Client: The target is alpha-ketoglutarate-dependent dioxygenase AlkB from an Acidobacteriota bacterium.

Target sequence: MSHQGQLFPTEQVWPDGFVYRPDFLSRTEEAKILEQIQGEMFKAVDFHGYTAKRRAAEYGLAYDFGSQRTTATKAFPEFLLQLRAHVAAFAGLQSSELVEGMILEYPPEAPIGWHRDAPQFGVVAGISLLSSARMRLRPYSAQGKILSVTLESRSIYVLRGSARWQWQHCIAPVERLRYSIVFRTLRQKERTEGSAPA

Starting nanobody, numbered sequentially: QVQLQESGGGLVQAGGSLRLSCAASGNISSDDYMGWYRQAPGKEREFVAGINIDGTDYADSVKGRFTISRDNAKNTVYLQMNSLKPEDTAVYYCAAMLISEDEDYWGQGTQVTVSS

Backbone model:
């Protein structure tokens, strides 16, 4: 029978809505995906005269926050459709809800800075390939401890709820070439249908 | 090390505008996050707006009224505050959160007072 006089908080609590699963992909699945990635065209990420070290390939639906319209981008290739279905099942979603996909290439020393994903998206699911990276998480209020998790190759993480909206995250500079595949849903309040830009 | 210096605070009537500036010195890159936070008397510090290479983010209470921007040549972040309300009254702090460090850098704050 425990006594109440000396109870202490035991361990750091991860943000509500943060999920991490190592070994989400088999080594065979990873190898096939990595082979398919070699055929994809990556673009530089530019911001006001600065080029990030990471590069990206985008698929599916892009949401233009300023116009509140969606713009079709490249269709998902078959290997991403298969992966999307696996991710959706894991995250308790329908495949069709994962409307946006992105492959990110992180050459050695590439990071991604502190951010929350764009507000037009809802659930975020990310898969790590080839090598690991350190993900750090902080409350966006800037009050509280920074948490750290190693994103092992072949792992998946999911951000929803508090983890998605009340925490920022970053990827520390990677030591070796890494790929990540990210799928996102639309935010419930920002549903749109395809139409000509205004 | 990073040092941050805010300016541009003051007294303004409701509906008015102010522009805050935060000059940063030291080693900051566009991947690093800079932001504005505020604290009213008796309240917790709250996020207002932030910026890095990936874009901007805003608290719901200021979206559409406040705009954050960054001049990398001057190493300065700005907060344009329009349509100010009495509830915007607070000390506004500039902060920098570097990818490479666990500790954050903070300015001394600048007072914004919005009279009705």

Consultant: Every structure and binding outcome here is a computational prediction, not a measurement.

Client: What do Ile51Leu and Gly55Phe do in the binder's CDR2?

Consultant: The design ranks better and becomes the baseline. Gly55 only grazes the target's Phe47, whereas Phe55 rests against its Phe65, Ile112 and His115. Position 51 has no steady contact either way, and binder Arg45 loses a backbone hydrogen bond to target Gln143. The ring covering a largely hydrophobic patch probably explains the gain, though neither swap is tested alone.

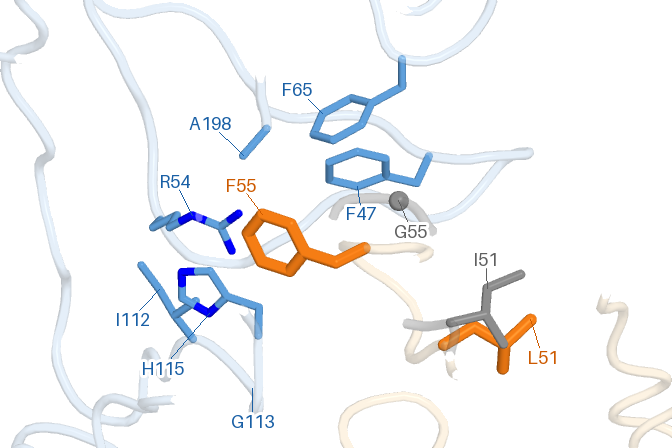
Gly55Phe and Ile51Leu near target Phe65, Ile112 and His115, with old side chains gray, new ones orange and target residues blue. The close-ups each come from a single predicted structure, whose polar contacts are dashed; the text goes by what most predictions agree on, which may be fewer bonds.

Client: How about Asp57Leu in CDR2 with Leu98Thr in CDR3?

Consultant: Predicted binding is far weaker, so the baseline stays. There, Asp57 forms a salt bridge with target Arg116, and Leu98's backbone hydrogen bonds to target Trp114. The variant cannot be placed reliably, so its contacts are unknown. Leucine cannot pair with arginine's charge, a plausible cause, but Thr98 may contribute.

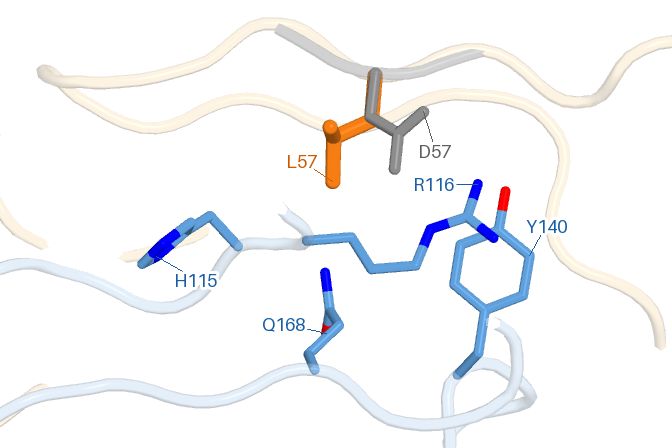
Asp57Leu overlaid on the baseline pose, near target Arg116 and Tyr140.

Client: And Ile53Ser with Asp57Tyr, both in CDR2?

Consultant: This pair ranks far worse and is dropped. No trustworthy binding geometry emerges. Serine has little of the nonpolar surface that Ile53 lays against target Tyr50, and tyrosine lacks the charge Asp57 offers target Arg116. Either loss could matter.

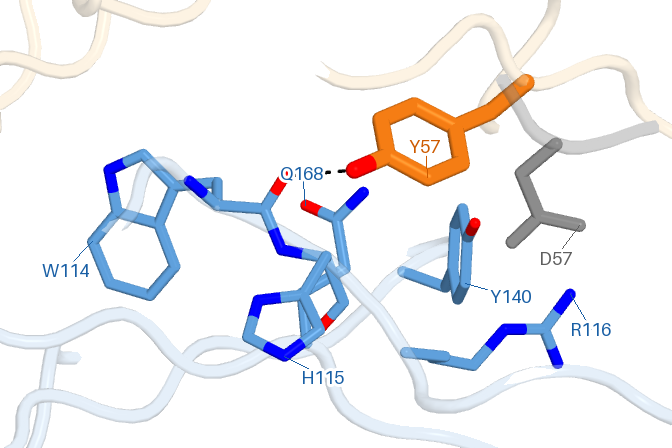
Asp57Tyr beside target Trp114, Arg116 and Tyr140.

Client: What happens with Tyr33Ala in CDR1 and Asp54Gln in CDR2?

Consultant: They are predicted to be tolerated, ranking about the same, and the baseline stands. Tyr33 touches target Trp114 and Gln168, hydrogen bonding to the latter; alanine keeps only the Trp114 contact. Gln54 replaces the salt bridge to target Arg54 with a hydrogen bond and leans on target Phe47. Binder Ile99 also gains packing around target Cys170 and Pro173, so gains and losses may cancel.

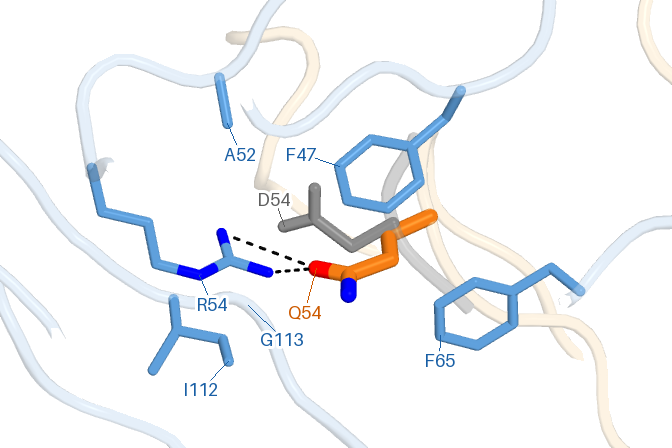
Asp54Gln with target Phe47 and Arg54.

Client: What about Asn52Ser and Ile53Leu in CDR2?

Consultant: Computed binding goes up sharply, and both swaps join the baseline. Ser52 keeps asparagine's hydrogen bond to the backbone of target Trp114 and also nestles against target Gly113. Position 53 shifts its contact from the target's Tyr50 to its Ala52. A shorter polar side chain and a differently branched hydrophobic one may seat the loop closer to these small residues, but the credit belongs to the pair.

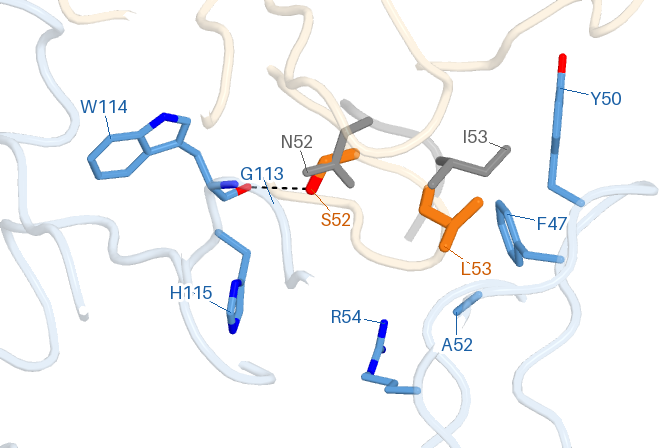
Asn52Ser and Ile53Leu among target Tyr50, Ala52, Gly113 and Trp114.

Client: How does a round with Phe55Ile and Asp57Gly go?

Consultant: The variant is expected to be a much weaker binder and is set aside. Baseline Phe55 lies against target Arg54, Phe65, Ile112 and His115. Isoleucine lacks its flat face, and glycine removes the charge facing target Arg116. Without a dependable pose, I can only infer that these losses matter.

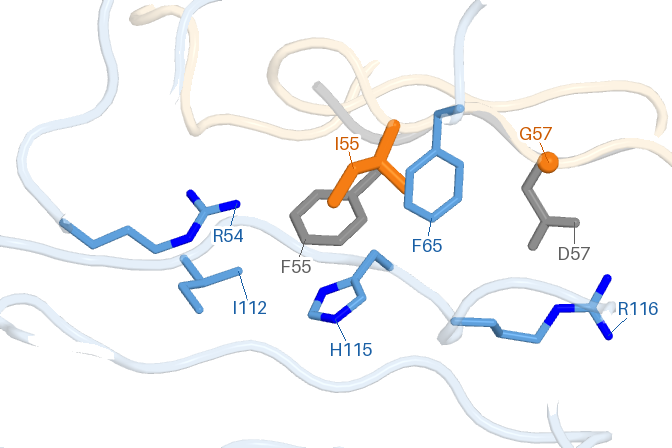
Phe55Ile and Asp57Gly overlaid on the baseline pose, near target Phe65, His115 and Arg116.

Client: Suppose we make Asp54Phe and Asp57Phe?

Consultant: That is predicted to be severely damaging, and neither is kept. Asp54 touches target Val45 and Phe47 while pairing with target Arg54, and Asp57 pairs with target Arg116. The new arrangement is uncertain, but uncharged rings can preserve neither salt bridge.

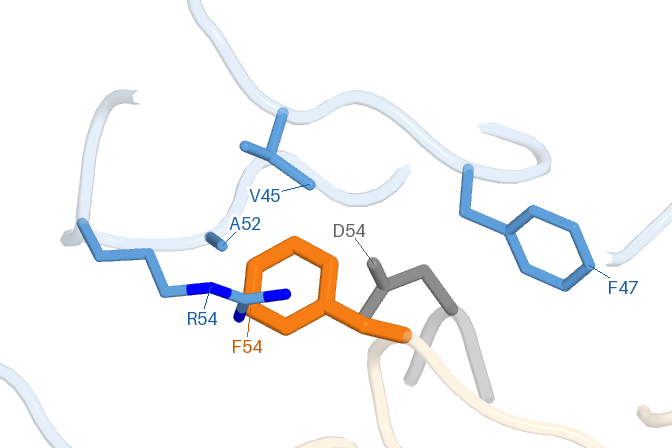
Asp54Phe overlaid on the baseline pose, near target Val45, Phe47 and Arg54.

Client: What of Asp54Tyr with Leu98Lys?

Consultant: Computed binding goes down steeply, leaving the baseline unchanged. Tyr54 spreads across target Val45, Phe47, Tyr50, Ala52 and Arg54 but gives up the salt bridge. Lys98 retains the backbone hydrogen bond to target Trp114. Elsewhere, binder Tyr37 picks up target Ser141, while binder Asp31 and Leu53 lose target Pro111 and Ala52, respectively. The ring may crowd its neighbor, and its broader packing may not repay the lost charge pair. Lysine could also be unwelcome on this arginine-rich surface.

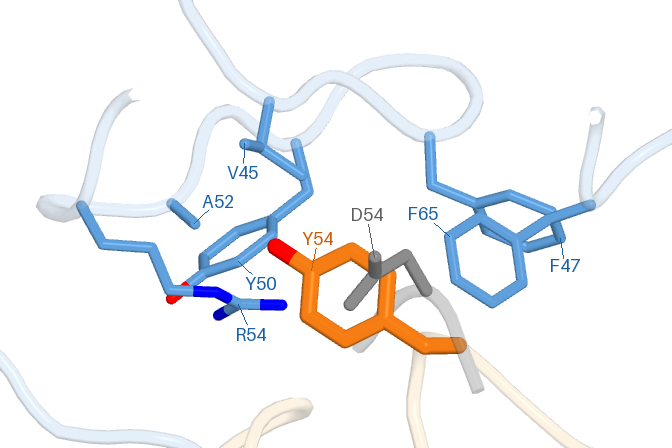
Asp54Tyr among target Val45, Phe47, Tyr50, Ala52 and Arg54.

Client: And Phe55Tyr together with Asp57Trp?

Consultant: They rank far below the baseline, which stays, and yield no credible complex. Tyrosine adds a hydroxyl to the ring beside target Phe65 and Ile112, while tryptophan puts neutral bulk opposite target Arg116. Every variant lacking Asp57 so far behaves this way, which makes that swap the stronger suspect.

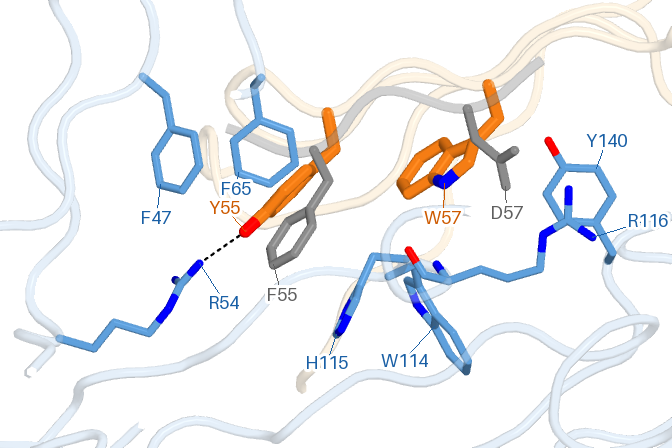
Phe55Tyr and Asp57Trp near target Phe65, His115 and Arg116.

Client: What if Asp57Tyr comes with Ser30Phe in CDR1?

Consultant: Predicted binding is again far weaker, and the pair is discarded. Ser30 sits against target Tyr50, but the variant's placement is too doubtful to say whether a ring fits there. Asp57Tyr now fares badly with different partners, pointing to the missing bridge to target Arg116.

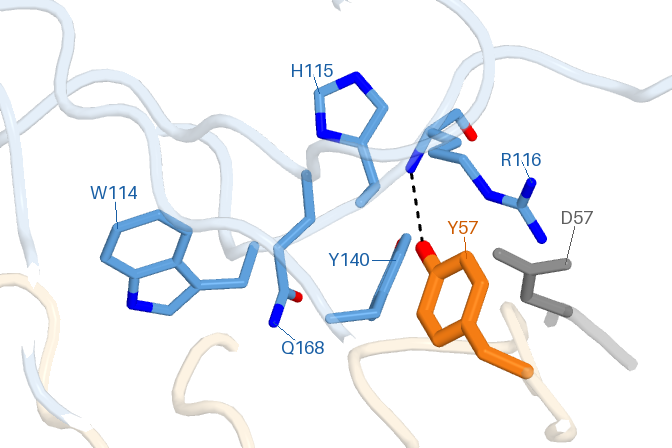
Asp57Tyr with target His115, Arg116 and Gln168.

Client: How do Thr56Pro and Tyr58Trp in CDR2 fare?

Consultant: Computed binding is essentially level, so the baseline carries on. Pro56 settles against target Phe65, which threonine only brushes. Tyr58 skims target Gln68 and Arg116, and tryptophan merely skims Arg116. Both positions seem peripheral, which may explain why such different shapes change so little.

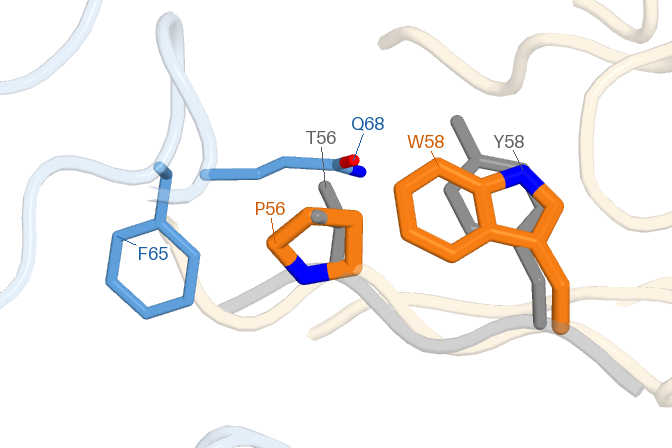
Thr56Pro and Tyr58Trp near target Phe65 and Gln68.

Client: What about Phe55Asn plus Asp102Glu in CDR3?

Consultant: A much weaker binder is expected, so neither swap stays. Of the phenylalanine's contacts, Asn55 holds only target His115, and neighboring Asp54 loses target Phe47. Asp102's salt bridge to target Arg136 gives way to glancing contacts with that arginine and target Ile146. A small amide probably covers the hydrophobic patch poorly, while the longer glutamate may misplace an otherwise suitable charge.

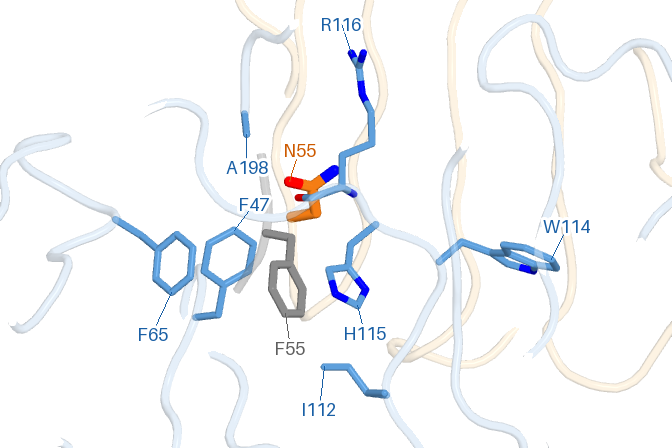
Phe55Asn near target Phe65, Ile112 and His115.

Client: And Leu53Phe with Asp104Pro in CDR3?

Consultant: The pair is predicted to be tolerated, with no real gain, and is not adopted. Leu53 touches target Ala52, whereas Phe53 also reaches target Val45, Phe47, Tyr50 and Thr51. Pro104 forfeits the salt bridge to target Arg138 and hardly meets target Ala142. Binder Met97 gains contact with target Trp114, and binder Tyr33 loses target Gln168. Extra aromatic packing may offset the lost bridge, or both swaps may matter little.

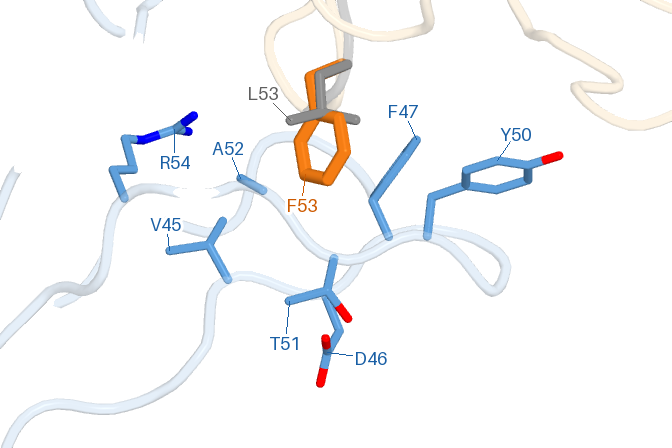
Leu53Phe among target Val45, Phe47, Tyr50, Thr51 and Ala52.

Client: What does Asp104Pro do alongside Asp57Ala?

Consultant: This combination ranks far worse, and the baseline holds. The acidic partners of target Arg116 and Arg138 both disappear, and no convincing pose remains. Since Pro104 is tolerated in the previous round, Ala57 is the likelier cause, although Phe53 is no longer there to compensate.

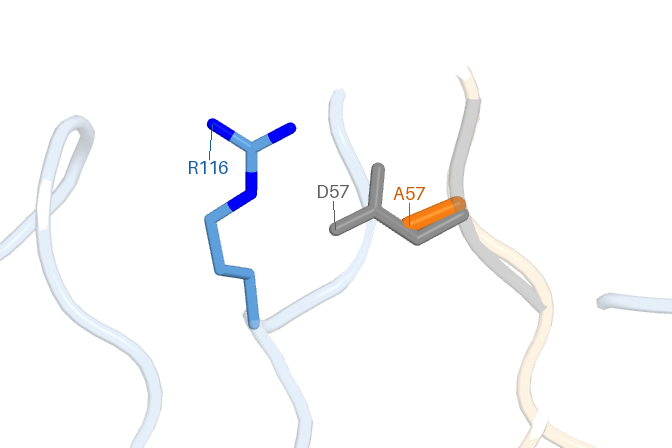
Asp57Ala overlaid on the baseline pose, beside target Arg116.

Client: How about Asp54Tyr with Phe55Leu?

Consultant: Computed binding falls a long way, so both are left behind. Tyr54 loses the salt bridge and target Val45, keeps target Phe47, and takes over Phe55's place against target Arg54, Phe65, Ile112 and His115. Leu55 meets target Phe65, Asp117 and Ala118 instead. Filling that patch from the neighboring position apparently cannot replace an acid and a ring side by side.

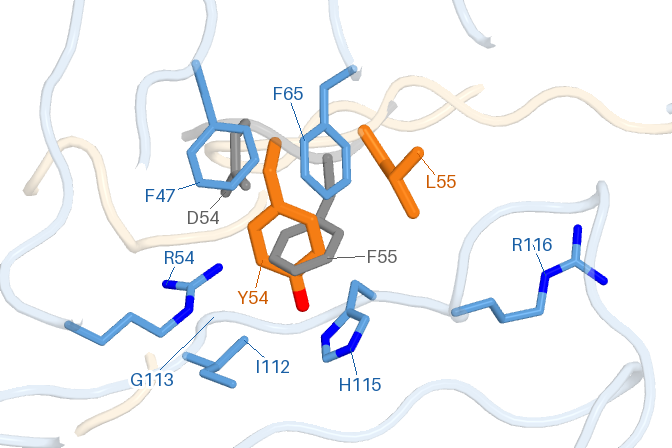
Asp54Tyr and Phe55Leu near target Arg54, Phe65, Ile112 and His115.

Client: And Phe55Trp with Leu98Ile?

Consultant: These swaps are predicted to be strongly damaging and are not retained. Trp55 keeps target His115 but leaves the rest of the patch for target Trp114, Arg116 and Tyr140, hydrogen bonding to Arg116's backbone. Ile98 loses the backbone hydrogen bond to target Trp114 and just grazes target Arg136. Binder Asp57 gains a hydrogen bond to target Tyr140 and binder Ile99 reaches target Ala172, while binder Tyr33 loses target Gln168. Tryptophan may be too large for the original site, and isoleucine's branching may disturb CDR3; their effects cannot be separated.

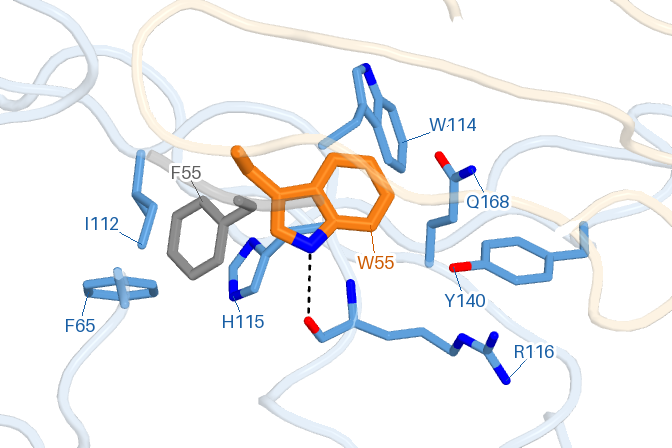
Phe55Trp among target Trp114, His115, Arg116 and Tyr140.

Client: Which design comes out best overall?

Consultant: The one carrying Ile51Leu, Asn52Ser, Ile53Leu and Gly55Phe. It ranks far better than the start, with a confidently predicted interface.

Final sequence: QVQLQESGGGLVQAGGSLRLSCAASGNISSDDYMGWYRQAPGKEREFVAGLSLDFTDYADSVKGRFTISRDNAKNTVYLQMNSLKPEDTAVYYCAAMLISEDEDYWGQGTQVTVSS

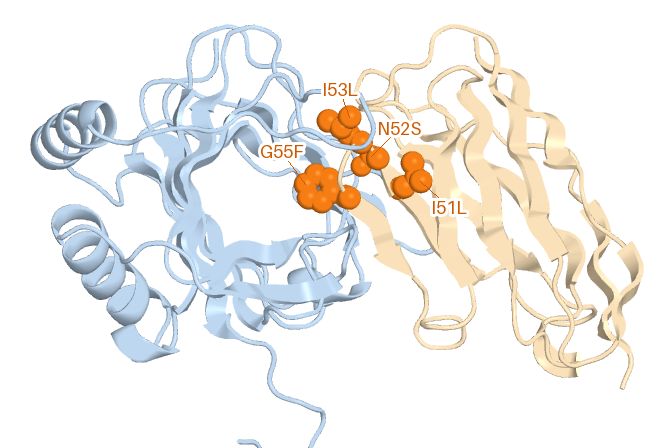
The final complex, with target pale blue, binder pale orange and side chains changed from the start as orange spheres.

Client: So what does this target want from a binder?

Consultant: The predictions favor acidic side chains facing its arginines, with closely fitted packing between them. Binder Asp57, opposite target Arg116, has the strongest case: every replacement, always made with another swap, ranks far worse. Binder Asp54, Asp102 and Asp104 pair with target Arg54, Arg136 and Arg138, respectively, although Gln54 and Pro104 are each tolerated in one combination.

In the binder's CDR2, the predictions favor phenylalanine at 55, a small hydrogen-bonding residue at 52, and leucine or possibly phenylalanine at 53. In CDR3, Leu98 and Ile99 supply backbone hydrogen bonds to target Trp114 and Arg136. With the caution that all swaps come in pairs, the predictions argue against removing Asp57, placing a ring at 54, replacing Phe55 or Leu98, or lengthening Asp102.